A binder for this site on Legionella IMP dehydrogenase faces a mixed surface of nonpolar side chains, charged groups and exposed backbone. It has to cover the nonpolar parts while making up for the hydrogen bonds that polar groups lose when water is displaced. The binders here are nanobodies. None was made or assayed, so all structures and binding effects are computed predictions.

Target sequence: MEIKEAMTENPTYCHPDSTLRELAKVMKSLDTGVIPIGDGEKLHGIVTDRDITLSLAEEAHPDQTKARDIMHKGVYYCYEEDTIEKAAQDMSKLQVRRLIVLDNEKNKKMVGILSIGDIARATHDKQTCGKVINQVSEERQSAH

Starting nanobody: EVQLVESGGGLVQAGGSLRLSCVASGIIIDNDQLAWYRQPPGNERDWVATIVEKVKLYADSVKGRFTVSRDNAKNTLYLQMNSLEPEDTATYYCWDNSNQIWGQGTLVTVSS

Computed backbone of the complex, before any changes:
Amino acid sequence: MEIKEAMTENPTYCHPDSTLRELAKVMKSLDTGVIPIGDGEKLHGIVTDRDITLSLAEEAHPDQTKARDIMHKGVYYCYEEDTIEKAAQDMSKLQVRRLIVLDNEKNKKMVGILSIGDIARATHDKQTCGKVINQVSEERQSAH
Amino acid sequence: EVQLVESGGGLVQAGGSLRLSCVASGIIIDNDQLAWYRQPPGNERDWVATIVEKVKLYADSVKGRFTVSRDNAKNTLYLQMNSLEPEDTATYYCWDNSNQIWGQGTLVTVSS
């Protein structure tokens, strides 16, 4: 099964010049701990709620610090024609519950977001999903 | 046919106000992530404002002067621009991220 069959299309993102407070408001409104950072059709990065929390612990000003200042560039993506099994392995390796979906390596147009939940719904292979969930959960308990 | 059509641009004196409209047809924008961008003459397109559900986000250069809003009954996105400055001169475009569609643009010229 290809990722494009399971993904959430055209996910909400915030502009790189969005403030930490604005990011947090969007995260709260959408009930998500992960926001892609983009501009028009282009992906620039990703910010998590943990990134915001750690920045505040470093005394960042929530109205002056920008998404571009804390975002992770280019690390949490997959391609829409890749398999969901590869995506599950990548999520486990990267210790993330979501990946940004790009159309292809040449264009790098953001076309969706893929979560562990999306994989679970798209596949009846509970063994694959269970492995990713357990590995991510174990790491969060010990590292976060 | 799916399209976004901006209107309300024109020539205005510095310190003045304009309200831009972006009317959608062929789609319903009720829950879409929508944004305004602007392209100053000879420059690249810059982000102005975004609306996501009830959350409104603004570029620093327009905070306190511009307000983004939407009217779901009219299927329309608005940009209220107050205290206009010559630096606000640009072609203004609306963007619907959910449908990946740009409008055609409306020109705003702010004279000193």

Residues are numbered sequentially along each chain, not by an antibody scheme. Each variant is compared with the template, the best design so far, which at first is the starting nanobody.

## Phenylalanine at 98

What does Ser98→Phe do in the binder's CDR3 loop?

Prediction: Binding is expected to stay about the same, and the template is kept. Ser98 hydrogen-bonds through its backbone to target Asn10. Phe98 only grazes that residue, while binder Asn97 gains a bond to its backbone.

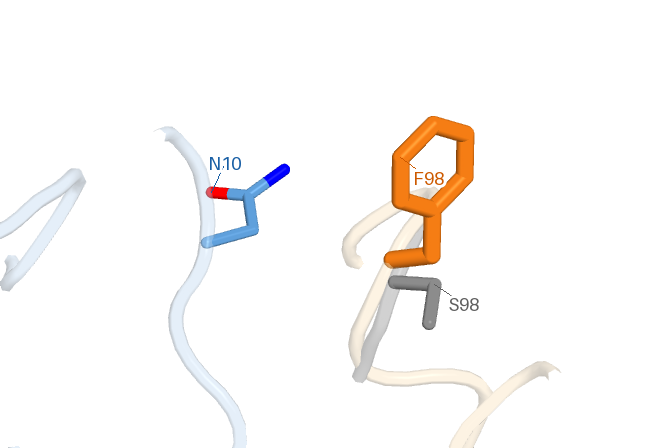
Ser98→Phe beside target Asn10, with the old side chain gray, the new one orange and the target blue. In every panel, a dashed line is a polar contact in that particular model; some don't hold up in repeat predictions, and the text doesn't count them.

## Valine at 53

How does Glu53→Val in CDR2 fare?

Prediction: Predicted binding is essentially unchanged, so Glu53 stays. Valine gives up a hydrogen bond to target Ser29 and most of the contact with Leu30. A new bond from the binder's Tyr58 backbone to target Glu22 may compensate.

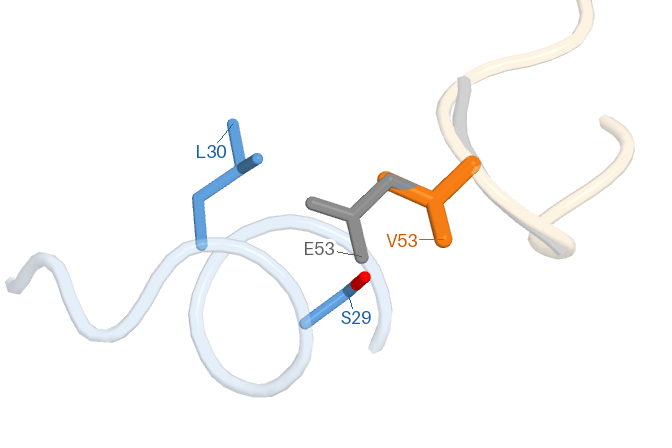
Glu53→Val with target Ser29 and Leu30.

## Isoleucine at 52

What follows from Val52→Ile in CDR2?

Prediction: Predicted binding is stronger, and this variant becomes the template. Valine rests against target Thr12 and Leu30. Isoleucine keeps both and also reaches Val26, so its extra carbon probably fills this largely nonpolar patch more completely.

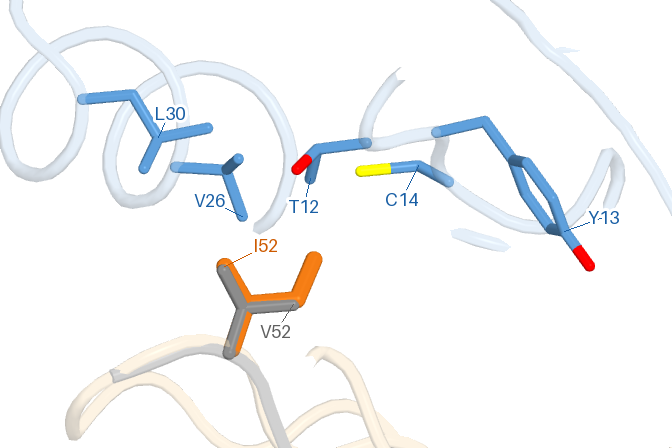
Val52→Ile with target Thr12, Val26 and Leu30.

## Asparagine at 52

How does the same patch respond to Ile52→Asn?

Prediction: The replacement is predicted to weaken binding greatly, and Ile52 remains. No reliable bound arrangement emerges, so the new contacts are unknown. A polar amide is probably a poor substitute for hydrocarbon against target Val26 and Leu30.

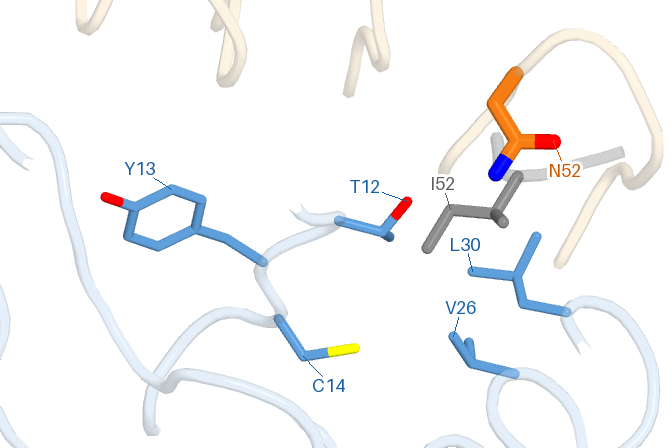
Ile52→Asn with target Thr12, Val26 and Leu30.

## Tyrosine at 95

What is the effect of Trp95→Tyr in CDR3?

Prediction: Predicted binding is much weaker, so the template keeps Trp95. Tryptophan hydrogen-bonds to target Tyr13 and lies against Gly40 and Glu41, whereas tyrosine retains only Gly40. Binder Asn97 gains a bond to target Tyr13, and binder Gln100 leaves target Asn10 to bond with Lys109. These adjustments apparently cannot replace the larger indole ring.

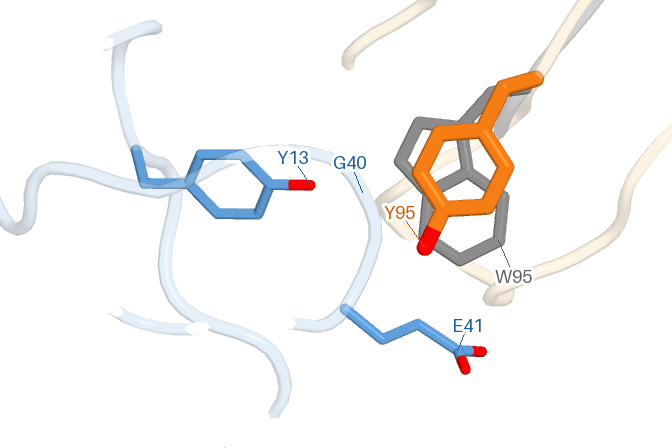
Trp95→Tyr with target Tyr13, Gly40 and Glu41.

## Tyrosine at 33

What happens with Gln33→Tyr in CDR1?

Prediction: This is predicted to weaken binding and is not kept. Glutamine touches target Thr12 and hydrogen-bonds to the backbone of Tyr13. Tyrosine contacts both residues but loses that bond, which seems to matter more than the one binder Asn97 gains to target Asn10.

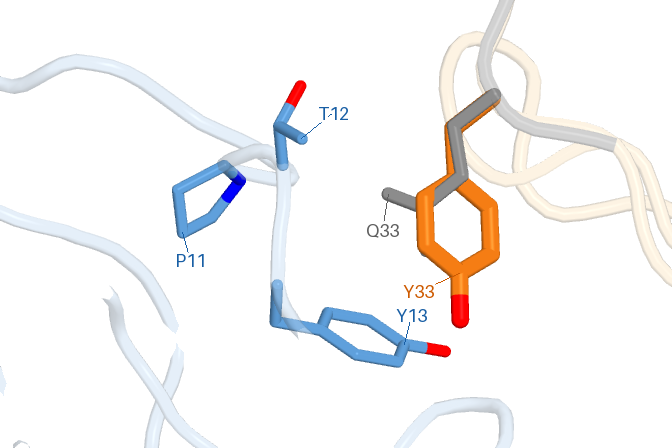
Gln33→Tyr with target Pro11, Thr12 and Tyr13.

## Leucine at 33

How does Gln33→Leu compare with the template?

Prediction: Predicted binding is far weaker, and Gln33 stays. The variant cannot be placed on the target with confidence. Leucine is near glutamine in size, but its side chain cannot hydrogen-bond, which may leave the target's Tyr13 backbone without a partner.

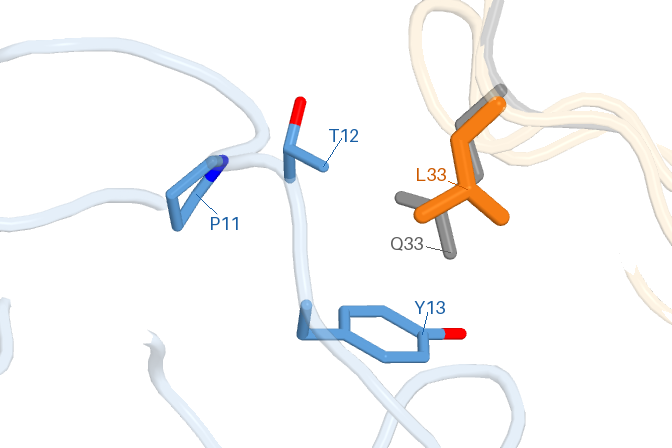
Gln33→Leu, laid onto the earlier design's pose, with target Pro11, Thr12 and Tyr13.

## Arginine at 56

Does Lys56→Arg in CDR2 alter binding?

Prediction: Computed binding is about level, and Lys56 is retained. Both side chains are positive and make only marginal contact with target Glu22, so the interface probably sees little difference.

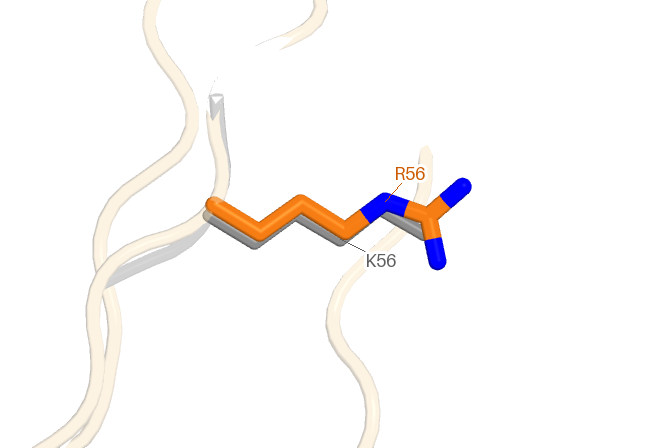
Lys56→Arg, with no target residue near enough to draw.

## Lysine at 98

What comes of Ser98→Lys in CDR3?

Prediction: The replacement is predicted to strengthen binding and joins Ile52 in the template. Lysine keeps the backbone hydrogen bond to target Asn10, and binder Asn97 adds one to that residue's backbone. The same added bond accompanies Phe98 with no net benefit, and the lysine side chain has no clear partner, so the contacts do not fully explain the gain.

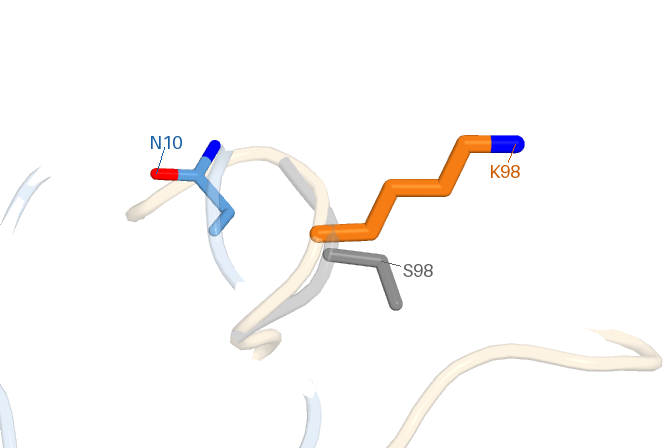
Ser98→Lys beside target Asn10.

## Proline at 97

How does CDR3 respond to Asn97→Pro?

Prediction: Predicted binding hardly moves, and the template stands. Proline still lies against target Tyr13 but loses asparagine's bonds to the backbone of Asn10 and Pro11. Binder Lys98 and Gln100 also lose contacts with target Asn10. Proline may offset these losses by stiffening the loop.

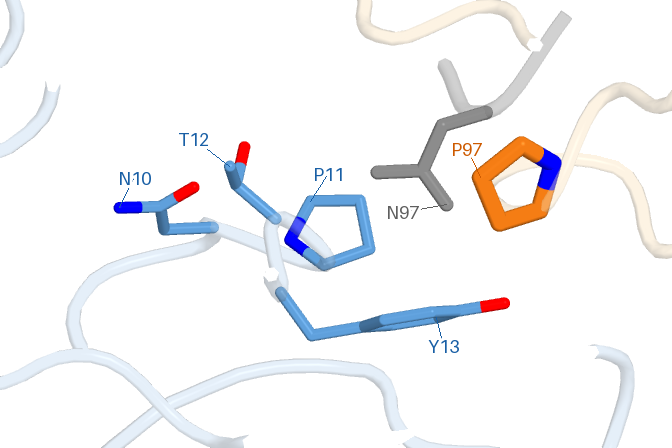
Asn97→Pro with target Asn10, Pro11, Thr12 and Tyr13.

## Positions 53, 57 and 97

What do Glu53→Asp and Leu57→Tyr in CDR2 do alongside Asn97→His in CDR3?

Prediction: Together they are predicted to weaken binding, and none is kept. Asp53 holds the bond to target Ser29 but loses Leu30. Tyr57 leaves target Val26, gaining contact with Ser18 and a bond to the His15 backbone. His97 keeps the bond to target Pro11 but not Asn10, and binder Tyr58 loses its bond to target Glu22. Reduced nonpolar contact is a plausible cause, though no replacement is isolated.

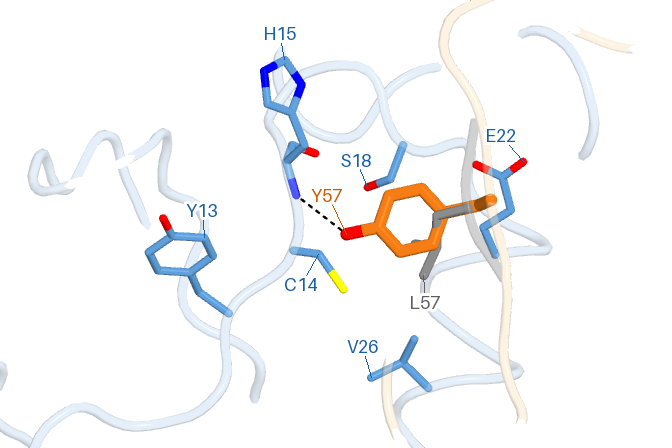
Leu57→Tyr with target Cys14, His15, Ser18, Glu22 and Val26.

## Tyrosine at 95, with Lys98

What does Trp95→Tyr do now that the template carries Lys98?

Prediction: Predicted binding is weaker, and Trp95 stays. Tyrosine only brushes target Tyr13 and Gly40. Binder Gln100 gains a bond to target Asn10, but binder Trp102 loses its bond to target Glu41. The smaller ring again seems unable to span this patch.

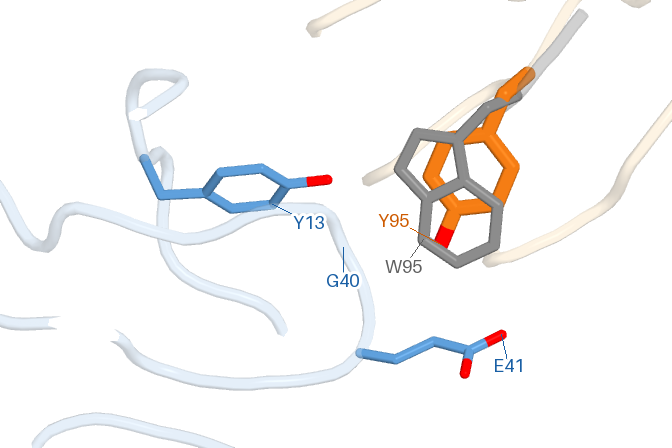
Trp95→Tyr with target Tyr13, Gly40 and Glu41.

## Arginine at 52

How does Ile52→Arg fare in CDR2?

Prediction: It is predicted to weaken binding sharply and is dropped. No dependable complex is obtained. Where isoleucine fits against target Thr12, Val26 and Leu30, arginine would probably crowd the patch or bury an unpaired charge.

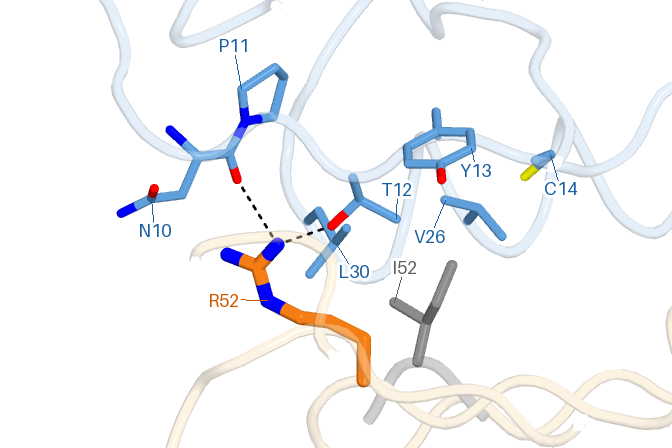
Ile52→Arg with target residues including Thr12, Val26 and Leu30.

## Leucine at 95

What follows from Trp95→Leu in CDR3?

Prediction: Predicted binding is weaker, leaving the template as it is. Leucine scarcely reaches target Tyr13 and loses Gly40 and Glu41. Binder Asn97 and Gln100 let go of target Asn10, with Asn97 bonding to Tyr13 instead, and binder Tyr37 shifts its bond to the backbone of target Asp39. Nonpolar character alone appears insufficient here.

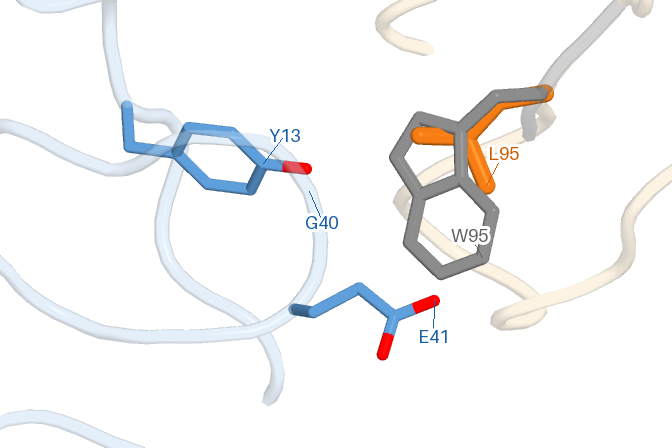
Trp95→Leu with target Tyr13, Gly40 and Glu41.

## Lysine at 33

What is the effect of Gln33→Lys in CDR1?

Prediction: Much weaker binding is predicted, so Gln33 remains. The variant's placement is too uncertain to read contacts from. Lysine can donate hydrogen bonds, but its charge and length may suit the target's Tyr13 backbone less well than a neutral amide does.

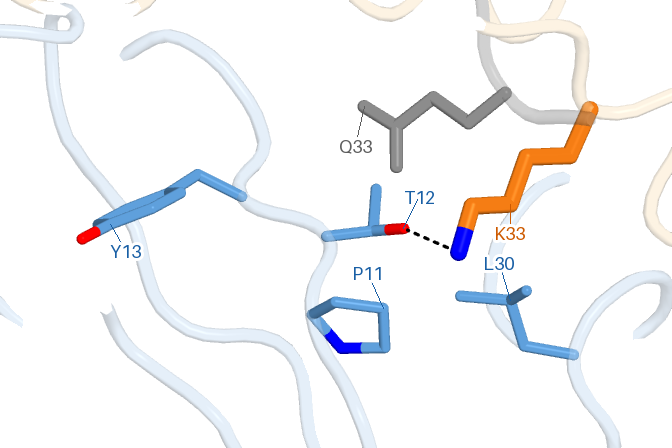
Gln33→Lys with target Pro11, Thr12, Tyr13 and Leu30.

## Positions 53, 97 and 100

What do Glu53→Gln in CDR2 and Asn97→Pro and Gln100→Arg in CDR3 do together?

Prediction: Predicted binding is stronger, and all three enter the template. Gln53 preserves the contacts with target Ser29 and Leu30. Pro97 stays against target Tyr13, while the loop loses its bonds to Asn10 and Pro11. Where Gln100 touches target Asn10, Arg100 forms a salt bridge with Glu41 and hydrogen-bonds to the backbone of Asn107 and Lys108. Binder Tyr37 also settles against target Gly40. Arginine's positive, hydrogen-donating tip suits an acid flanked by backbone carbonyls, but it is not tried alone, so the gain belongs to the combination.

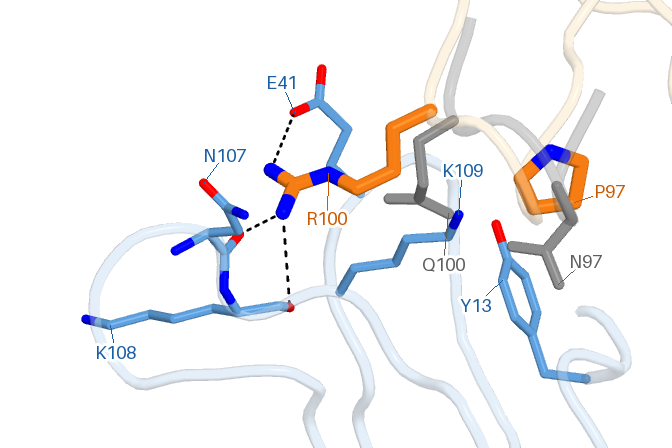
Gln100→Arg and Asn97→Pro, with the old binder laid onto the new pose, near target Tyr13, Glu41, Asn107 and Lys108.

## Positions 28, 53 and 57

How does Ile28→Asn in CDR1 fare with Gln53→Arg and Leu57→Thr in CDR2?

Prediction: Modelled binding is about the same, and none is carried forward. Neither residue at 28 makes lasting contact with the target. Arg53 bonds to the backbone of target Ser29 and still touches Leu30, while Thr57 keeps target Glu22 but loses Val26. The separate effects may be small or may cancel.

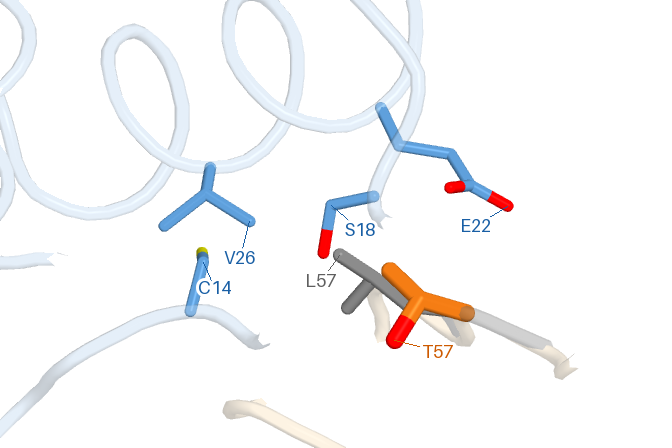
Leu57→Thr with target Cys14, Ser18, Glu22 and Val26.

## What this target wants

The best design carries Val52→Ile, Glu53→Gln, Asn97→Pro, Ser98→Lys and Gln100→Arg. Its interface is modelled with confidence, and its predicted binding is much stronger than the starting nanobody's.

Final nanobody: EVQLVESGGGLVQAGGSLRLSCVASGIIIDNDQLAWYRQPPGNERDWVATIIQKVKLYADSVKGRFTVSRDNAKNTLYLQMNSLEPEDTATYYCWDPKNRIWGQGTLVTVSS

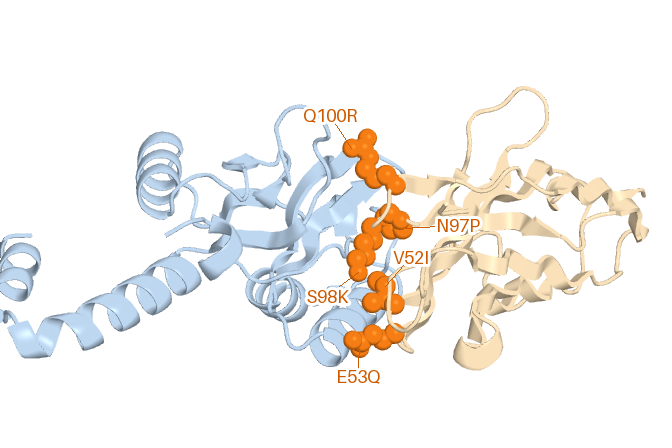
The final complex, with the target pale blue, the binder pale orange and the side chains that differ from the start as orange spheres.

The predictions favor three anchors on the binder. Gln33 offers a neutral amide to the target's Tyr13 backbone, Ile52 sets a branched hydrocarbon against target Thr12, Val26 and Leu30, and Trp95 spans target Tyr13, Gly40 and Glu41 with a broad, hydrogen-bonding ring. The binder's framework adds contacts through Tyr37, Trp47, Asp60, Lys63 and Trp102, though no variant probes them.

Around the anchors, the predictions favor Lys98 and, as a set, Gln53, Pro97 and Arg100, which places a positive charge beside target Glu41. Binder positions 53, 56 and 97 tolerate some change. The predictions argue against polar or charged side chains at 52, smaller ones at 95, and trading the amide at 33 for a ring, a hydrocarbon or a positive charge.